# A minibinder against the Haliscomenobacter ribosomal subunit interface protein

A histidine near the start of a helix marks this site on the ribosomal subunit interface protein from Haliscomenobacter, with hydrophobic and charged side chains around it. All structures and binding outcomes here are computed, and none comes from a measurement.

Target sequence: MKVDIQAPFQVFEHTQVMIEDKLNKMSTFYDHILGAKVFLRDDVNPFLHKPSRVVEIQLDVPGTTLFAEATEDTFEKALTSAAEKVKKQILKHKDKL

Starting binder: MSREEQVREAARRSGLPYATFVLLMLDIAERNGQSIEDEGFYDAFEENQDEIDAAVREELRRR

Co-folded model of the target and the binder:
């Protein structure tokens, strides 16, 4: 599946490998995923006083685009959380077909 | 040679595809409770040389 990774900073190559691996494994749950976009950003909220990493996933599927977002203290954790949310939406989408 | 180039060279010497080599390293770092965020990945690479060597040998045996 095509995975497009976007961030306002240069993404480390190993981070890209991690993201692509996670997204490609989603095909085991639904083989009609047309493509994915993954957006990375840092949360700039000064009241948190800690690193806040945001991962947004958009999956293009027949008939719609599925969306999830998560904020954690690392991109790895945020990716895992956002991926679980999108996985639940995939299962609900399959039920409607 | 940069830290990125050192990892790429290690992957080349291993005979494994770069992505496969990286995923083995990520598995090792997870087992060891090490952060791979940004430069932490390279710290884990340097710390885990023996475990990486063992994982590479095992992966090559399966192929």
């Amino acid at each position: 599946m095509k995975v497009d990774i976007q961030a306002p900073f240069q993404v480390f190559e190993h981070t890209q490998v991690m993201i692509e691996d996670k997204l490609n494994k989603m095909s085991t749950f639904y083989d009609h995923i047309l493509g994915a976009k993954v957006f990375l950003r840092d949360d700039v909220n000064p009241f948190l006083h800690k690193p806040s990493r945001v991962v947004e996933i958009q999956l293009d599927v027949p008939g719609t685009t599925l969306f999830a977002e998560a904020t954690e203290d690392t991109f790895e954790k945020a990716l895992t959380s956002a991926a679980e949310k999108v996985k639940k939406q995939i299962l609900k989408h399959k039920d409607k077909l | 040679m940069s830290r990125e180039e050192q990892v790429r060279e290690a992957a080349r010497r291993s005979g494994l595809p770069y992505a496969t080599f990286v995923l083995l390293m990520l598995d090792i770092a997870e087992r060891n409770g090490q952060s791979i965020e940004d430069e932490g990945f390279y710290d884990a690479f340097e710390e885990n040389q023996d475990e990486i060597d063992a994982a590479v040998r095992e992966e090559l045996r399966r192929r």

That histidine, target His14, shares its helix with Glu13, Val17, Met18, Glu20 and Asp21, while Phe12 lies in the preceding loop. Target Arg53, Thr74, Phe75 and Glu76 form a neighbouring patch. The binder has three helices, with a loop between helices 2 and 3 reaching that patch. Each mutant is built on and compared with the baseline, the best design so far.

## The central contacts around target His14 and Val17

With p.Asp38Met/p.Phe41Asn, computed binding goes down sharply. In the baseline, binder loop residue Asp38 rests against target Phe12 and hydrogen-bonds through its backbone to His14, which binder Phe41 contacts from helix 3. The mutant has no reliable pose, so the loss of aromatic packing is only a possible cause.

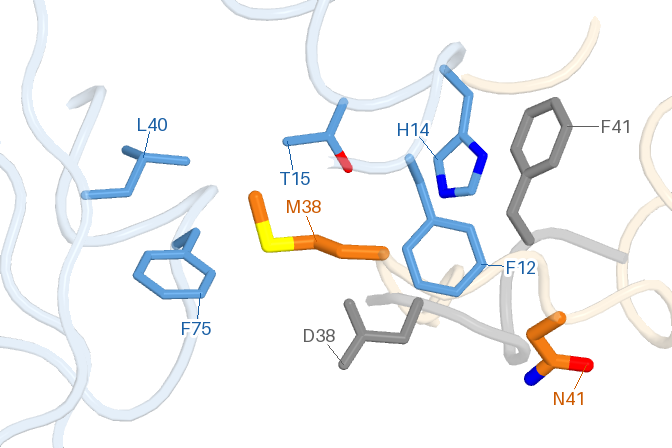
The p.Asp38Met/p.Phe41Asn mutant is laid onto the baseline pose, with old side chains gray, new ones orange and target residues, including Phe12 and His14, blue. Each close-up shows one of several predicted models, with close polar atoms joined by dashes; the description keeps to bonds found in a majority of the models.

The helix 2 mutant p.Val22Ile/p.Leu23Asn is predicted to impair binding. Binder Val22 normally lies against target His14 and Val17, and binder Leu23 against Val17 and Asp21. The new placement is uncertain, but polar asparagine probably covers a valine less well than leucine does.

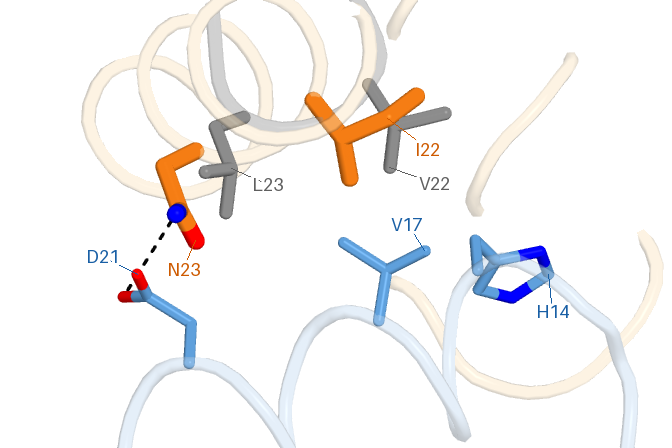
Mutations p.Val22Ile/p.Leu23Asn appear beside target His14, Val17 and Asp21.

Predicted affinity falls steeply for p.Arg8Leu/p.Ile36Ser/p.Glu37Arg/p.Glu39His. The baseline has salt bridges from binder Arg8 to target Glu13 and from binder Glu37 to target Arg53, while its Ile36 grazes the surface and its Glu39 meets target Phe12. No dependable pose emerges. Removing both bridges and putting arginine opposite arginine could explain this.

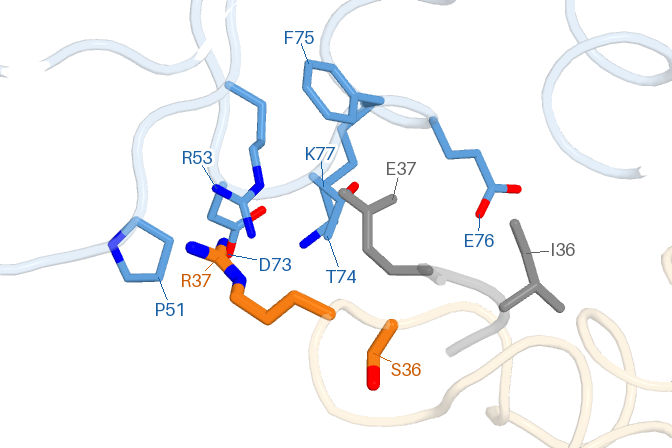
Mutations p.Glu37Arg/p.Ile36Ser are overlaid on the baseline pose near target Arg53, Thr74, Phe75 and Glu76.

Mutant p.Val22Asn/p.Glu39Leu is far inferior by the score. It makes the binder's contact with target His14 and Val17 polar and removes a charge beside target Phe12. Burying an unpaired amide may be costly, although there is no trustworthy pose to confirm it.

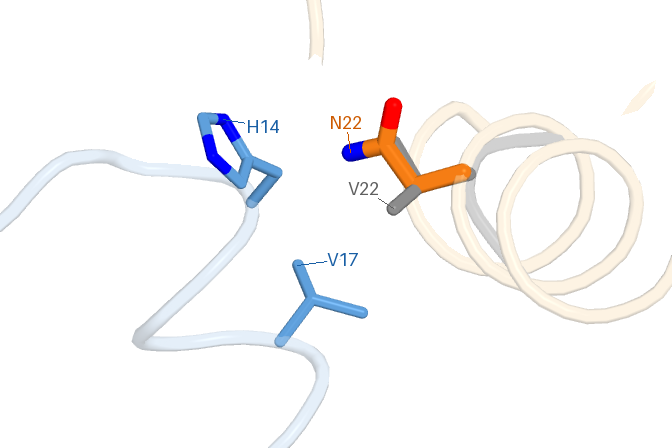
Mutation p.Val22Asn is laid onto the baseline pose beside target His14 and Val17.

For p.Glu4His/p.Arg8Asp/p.Asp38Phe/p.Phe41Thr, computed binding goes far down. Binder Glu4 sits close to the like-charged target Glu13, and replacing it might ease repulsion, but Asp8 puts another acid where the salt bridge was. The binder also gains loop bulk and loses a ring against target His14, and it cannot be placed confidently.

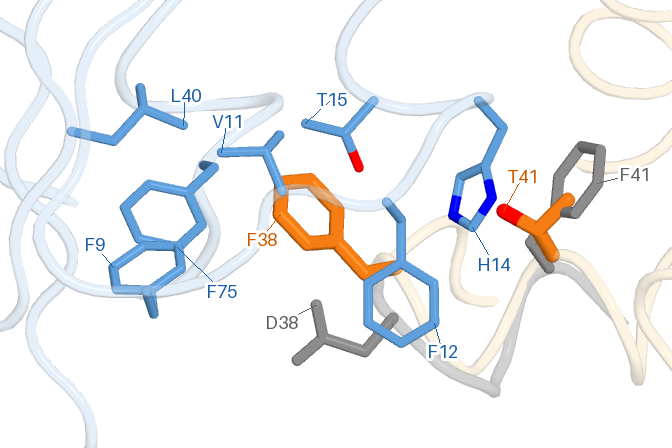
Mutations p.Asp38Phe/p.Phe41Thr are overlaid on the baseline pose near target Phe12, His14 and Phe75.

The pair p.Ile36Asn/p.Phe41Ser is predicted to impair binding severely. Polar groups replace binder Ile36, which skims target His14, Met18 and Glu76, and binder Phe41. The pose is unresolved, as in both earlier mutants lacking Phe41, which suggests that this ring matters without isolating it.

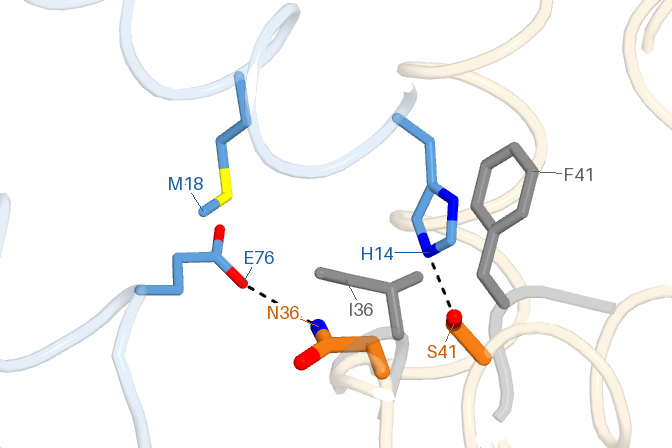
Mutations p.Ile36Asn/p.Phe41Ser are shown with target His14, Met18 and Glu76.

## The acidic rim and the binder loop

With p.Glu4Asn/p.Glu30Lys, predicted affinity rises sharply, and this becomes the baseline. On binder helix 1, Asn4 turns a like-charge encounter with target Glu13 into a hydrogen bond. On helix 2, where Glu30 has no lasting contact, Lys30 forms a salt bridge with target Glu76. Both plausibly suit the acidic surface, though their shares cannot be separated. Binder Tyr18, Asp38 and Tyr42 also gain contacts with target Val17, Arg53 and His14, respectively.

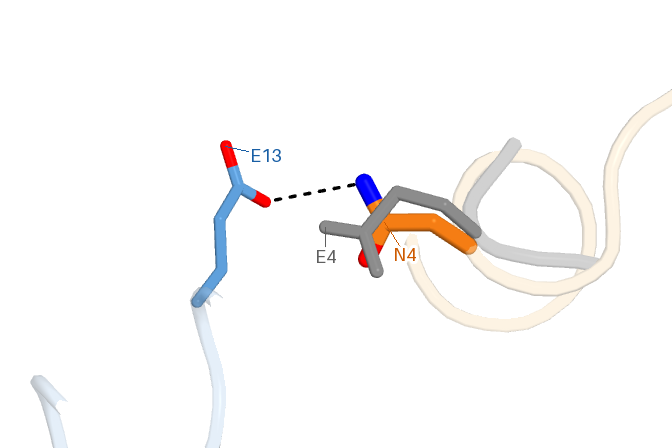
Mutation p.Glu4Asn appears beside target Glu13.

The loop mutant p.Ile36Leu/p.Glu37Phe is inferior by the score. Binder Leu36 loosens the contact with target Glu76, while Phe37 settles among target residues including Met18, Ile19, Phe75 and Leu79. However, binder positions 37 and 38 both lose their salt bridges to target Arg53, and the hydrogen bond to the Phe75 backbone disappears. The added packing and new hydrogen bonds apparently do not compensate.

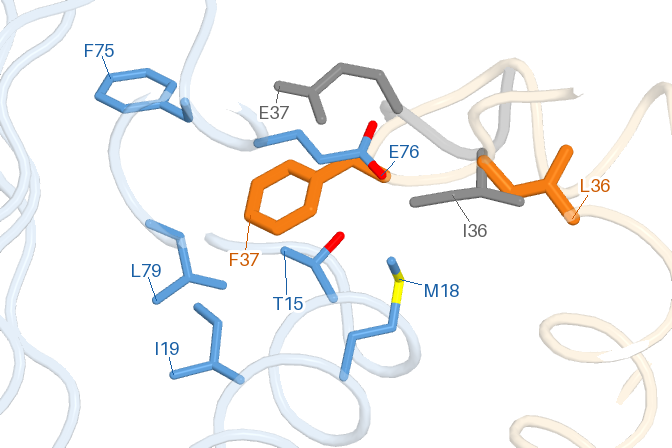
Mutations p.Glu37Phe/p.Ile36Leu are shown near target Met18, Phe75 and Glu76, with the old binder laid onto the new pose.

Computed binding goes up with p.Ser2Thr/p.Gln6Arg/p.Ala19Lys/p.Asp38Gly, and all four mutations carry forward. Binder Lys19 keeps alanine's contact with target Val17 and adds a salt bridge to Glu20, a plausible source of the gain. Binder Gly38 gives up target Phe12 and Arg53 but retains the backbone hydrogen bond to His14, which needs no side chain. Binder positions 2 and 6 make no steady contact before or after.

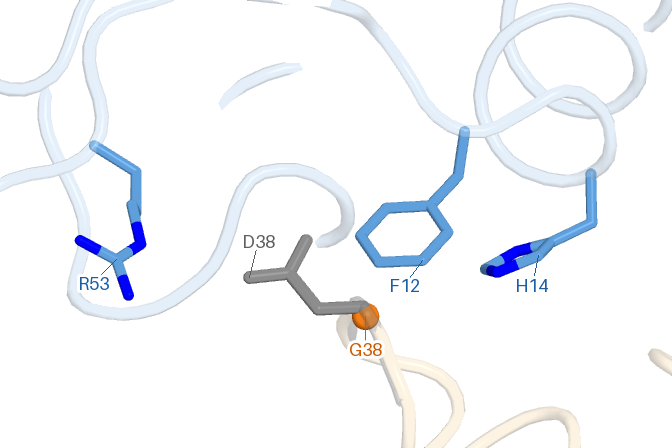
Mutation p.Asp38Gly is shown with target Phe12, His14 and Arg53.

Mutant p.Leu23Tyr/p.Gly38Asn is predicted to impair binding. Binder Tyr23 hydrogen-bonds to target Asp21 but leaves Val17, and binder Asn38 regains target Phe12. Meanwhile, binder Val22 and Leu26 lose their packing with target Val17 and Met18, and Lys19 switches from target Glu20 to Asp21. The larger tyrosine may unseat the hydrophobic face of helix 2.

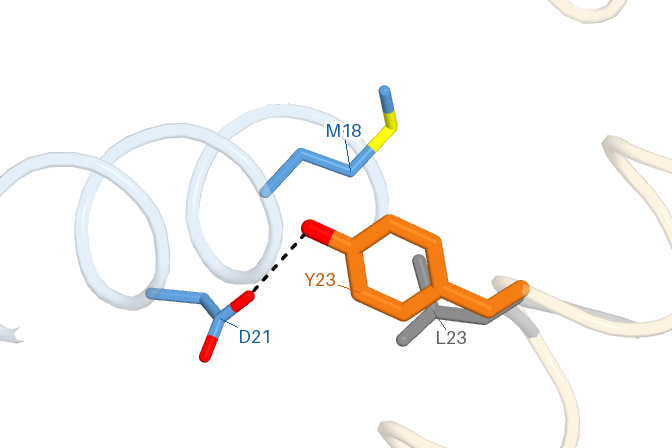
Mutation p.Leu23Tyr appears near target Met18 and Asp21, with the old binder laid onto the new pose.

## Binder helix 2 and its flanking helices

Mutant p.Leu24Ile/p.Met25Ala is superior by the score and becomes the baseline. Neither helix 2 position touches the target steadily, before or after. Binder Asn4 adds packing against target Glu13, but the contacts do not clearly explain the gain.

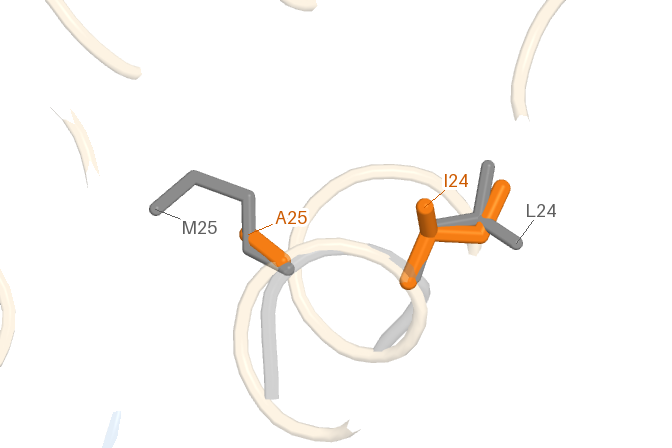
Mutations p.Leu24Ile/p.Met25Ala are shown with no target residue close enough to draw.

Predicted affinity falls sharply with p.Asn4Gln/p.Lys19Ala/p.Lys30Glu/p.Arg61Ala. Binder Ala19 loses the bridge to target Glu20 and most contact with Val17. Binder Lys30, which only brushes target Glu76 in this baseline, gives way to a like charge beside that acid. Binder Gln4 preserves the contacts with target Glu13, and position 61 on helix 3 remains outside the interface.

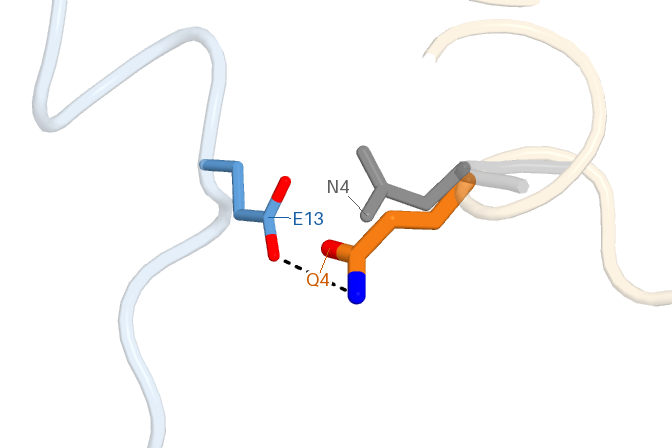
Mutation p.Asn4Gln appears beside target Glu13.

With p.Lys19Ala/p.Lys30Glu alone, computed binding goes down. The same bridge to target Glu20 is lost and the same like charge appears at Glu76, supporting a role for the lysines as a pair. The decline is smaller than before, so binder Gln4, Ala61 or both probably add a cost that the contacts do not reveal.

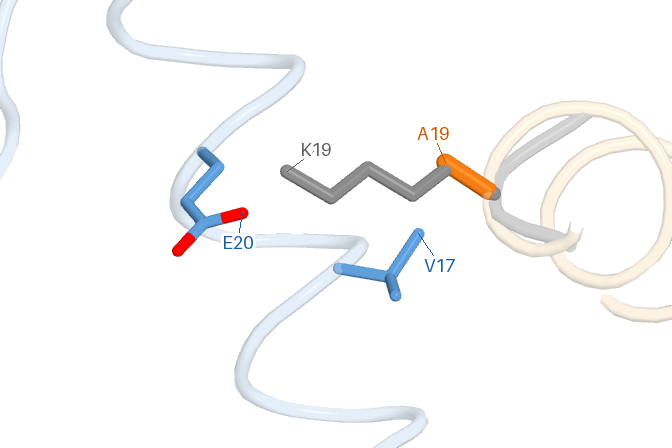
Mutation p.Lys19Ala is shown with target Val17 and Glu20.

The combination p.Asn4Arg/p.Tyr18Thr/p.Gly38Ile/p.Tyr42Leu is far inferior by the score. It replaces binder Asn4 and Tyr18, both hydrogen-bonded to target Glu13, puts a branched side chain in the loop at target His14, and removes a ring covering Phe12 and His14. Without a credible pose, any of these could be responsible.

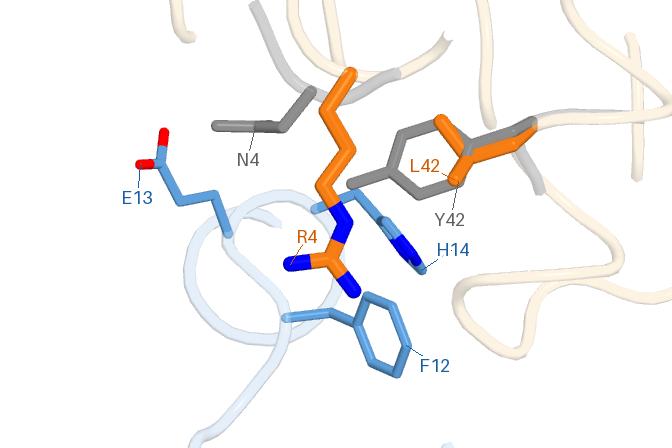
Mutations p.Tyr42Leu/p.Asn4Arg are overlaid on the baseline pose near target Phe12, Glu13 and His14.

For p.Leu26Trp/p.Glu39Val, predicted affinity falls a long way. Binder Trp26 still meets target Met18 and extends to Glu76, and binder Val39 still touches target Phe12. Binder Tyr18 trades its hydrogen bond to target Glu13 for packing, while Lys30 recovers its salt bridge. These modest changes leave so large a decline unexplained.

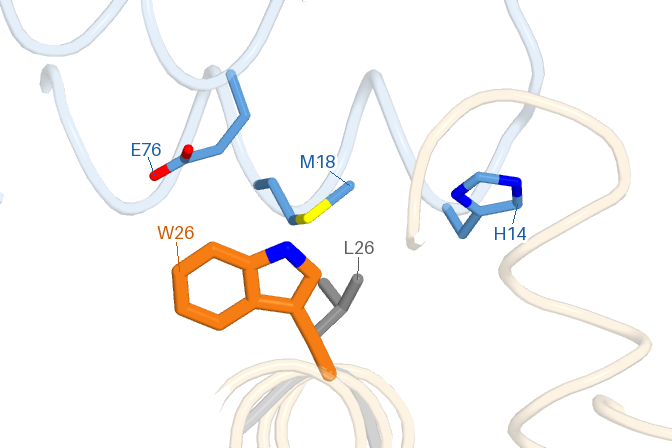
Mutation p.Leu26Trp appears with target His14, Met18 and Glu76.

Mutant p.Asn4His/p.Arg8Asn/p.Leu23Lys/p.Leu26Val is predicted to impair binding greatly. It alters two partners of target Glu13, puts a charge where leucine covers target Val17, and shortens the side chain against Met18. No reliable pose results, perhaps because polar and hydrophobic contacts suffer together.

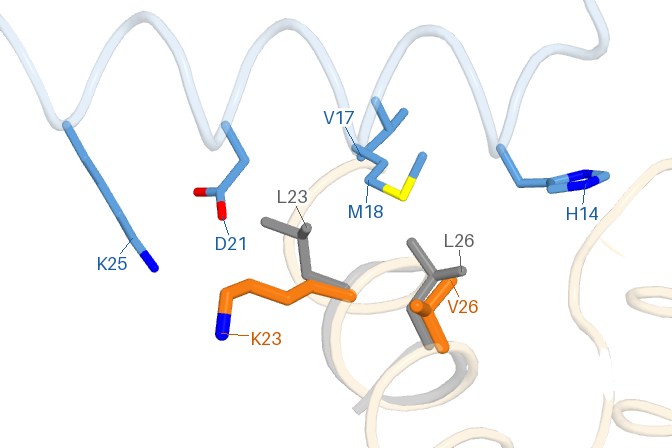
Mutations p.Leu23Lys/p.Leu26Val are shown near target Val17, Met18 and Asp21.

Computed binding goes down steeply with p.Lys30Glu/p.Tyr42Arg. Binder Glu30 loses the light touch on target Glu76, and Arg42 only grazes target Phe12, where tyrosine covers both Phe12 and His14. Binder Glu39 also loses target Phe12, and the backbone hydrogen bond to His14 moves from binder Gly38 to Ile36. The tyrosine ring may help seat this region, though the charge reversal could contribute.

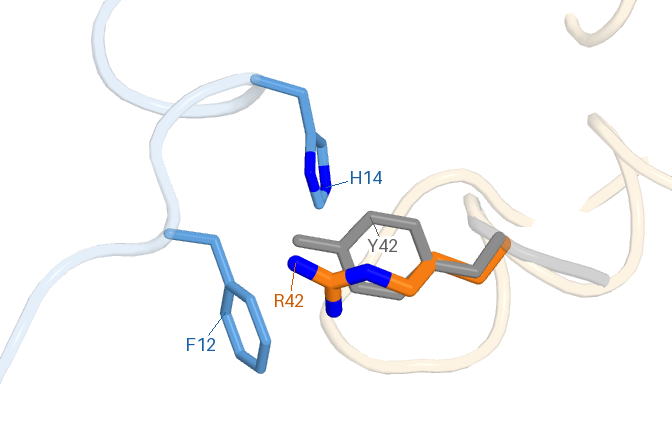
Mutation p.Tyr42Arg appears beside target Phe12 and His14.

## The whole interface

The best design carries p.Ser2Thr/p.Glu4Asn/p.Gln6Arg/p.Ala19Lys/p.Leu24Ile/p.Met25Ala/p.Glu30Lys/p.Asp38Gly. It is far superior to the start by the score, and its interface is confidently predicted.

Final binder: MTRNERVREAARRSGLPYKTFVLIALDIAKRNGQSIEGEGFYDAFEENQDEIDAAVREELRRR

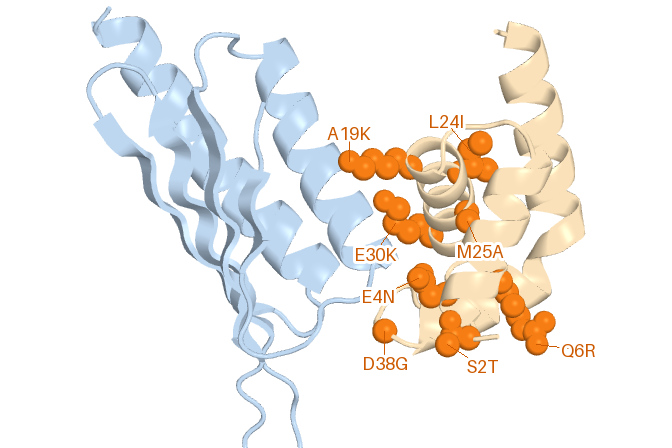
The final complex shows the target in pale blue and the binder in pale orange, with side chains that differ from the start as orange spheres.

The predictions favor a hydrophobic centre with a rim that complements the target's acids, although every mutant combines mutations and individual preferences remain inferences. In the centre, aliphatic binder Val22, Leu23 and Leu26 cover target Val17 and Met18, while aromatic Phe41 and Tyr42 together cover target His14 and Phe12. On the rim, binder Asn4, Arg8 and Tyr18 offer hydrogen bonds and positive charge to target Glu13, and binder Lys19 and Lys30 face target Glu20 and, more loosely, Glu76. In the binder loop, the predictions favor acidic Glu37 for target Arg53 and the Phe75 backbone, and a small residue at 38 whose backbone can reach target His14.

They disfavor acids facing target Glu13 or Glu76, polar or oversized replacements along the aliphatic face of helix 2, bulky hydrophobic residues at binder position 38, and the loss of either aromatic ring at 41 and 42.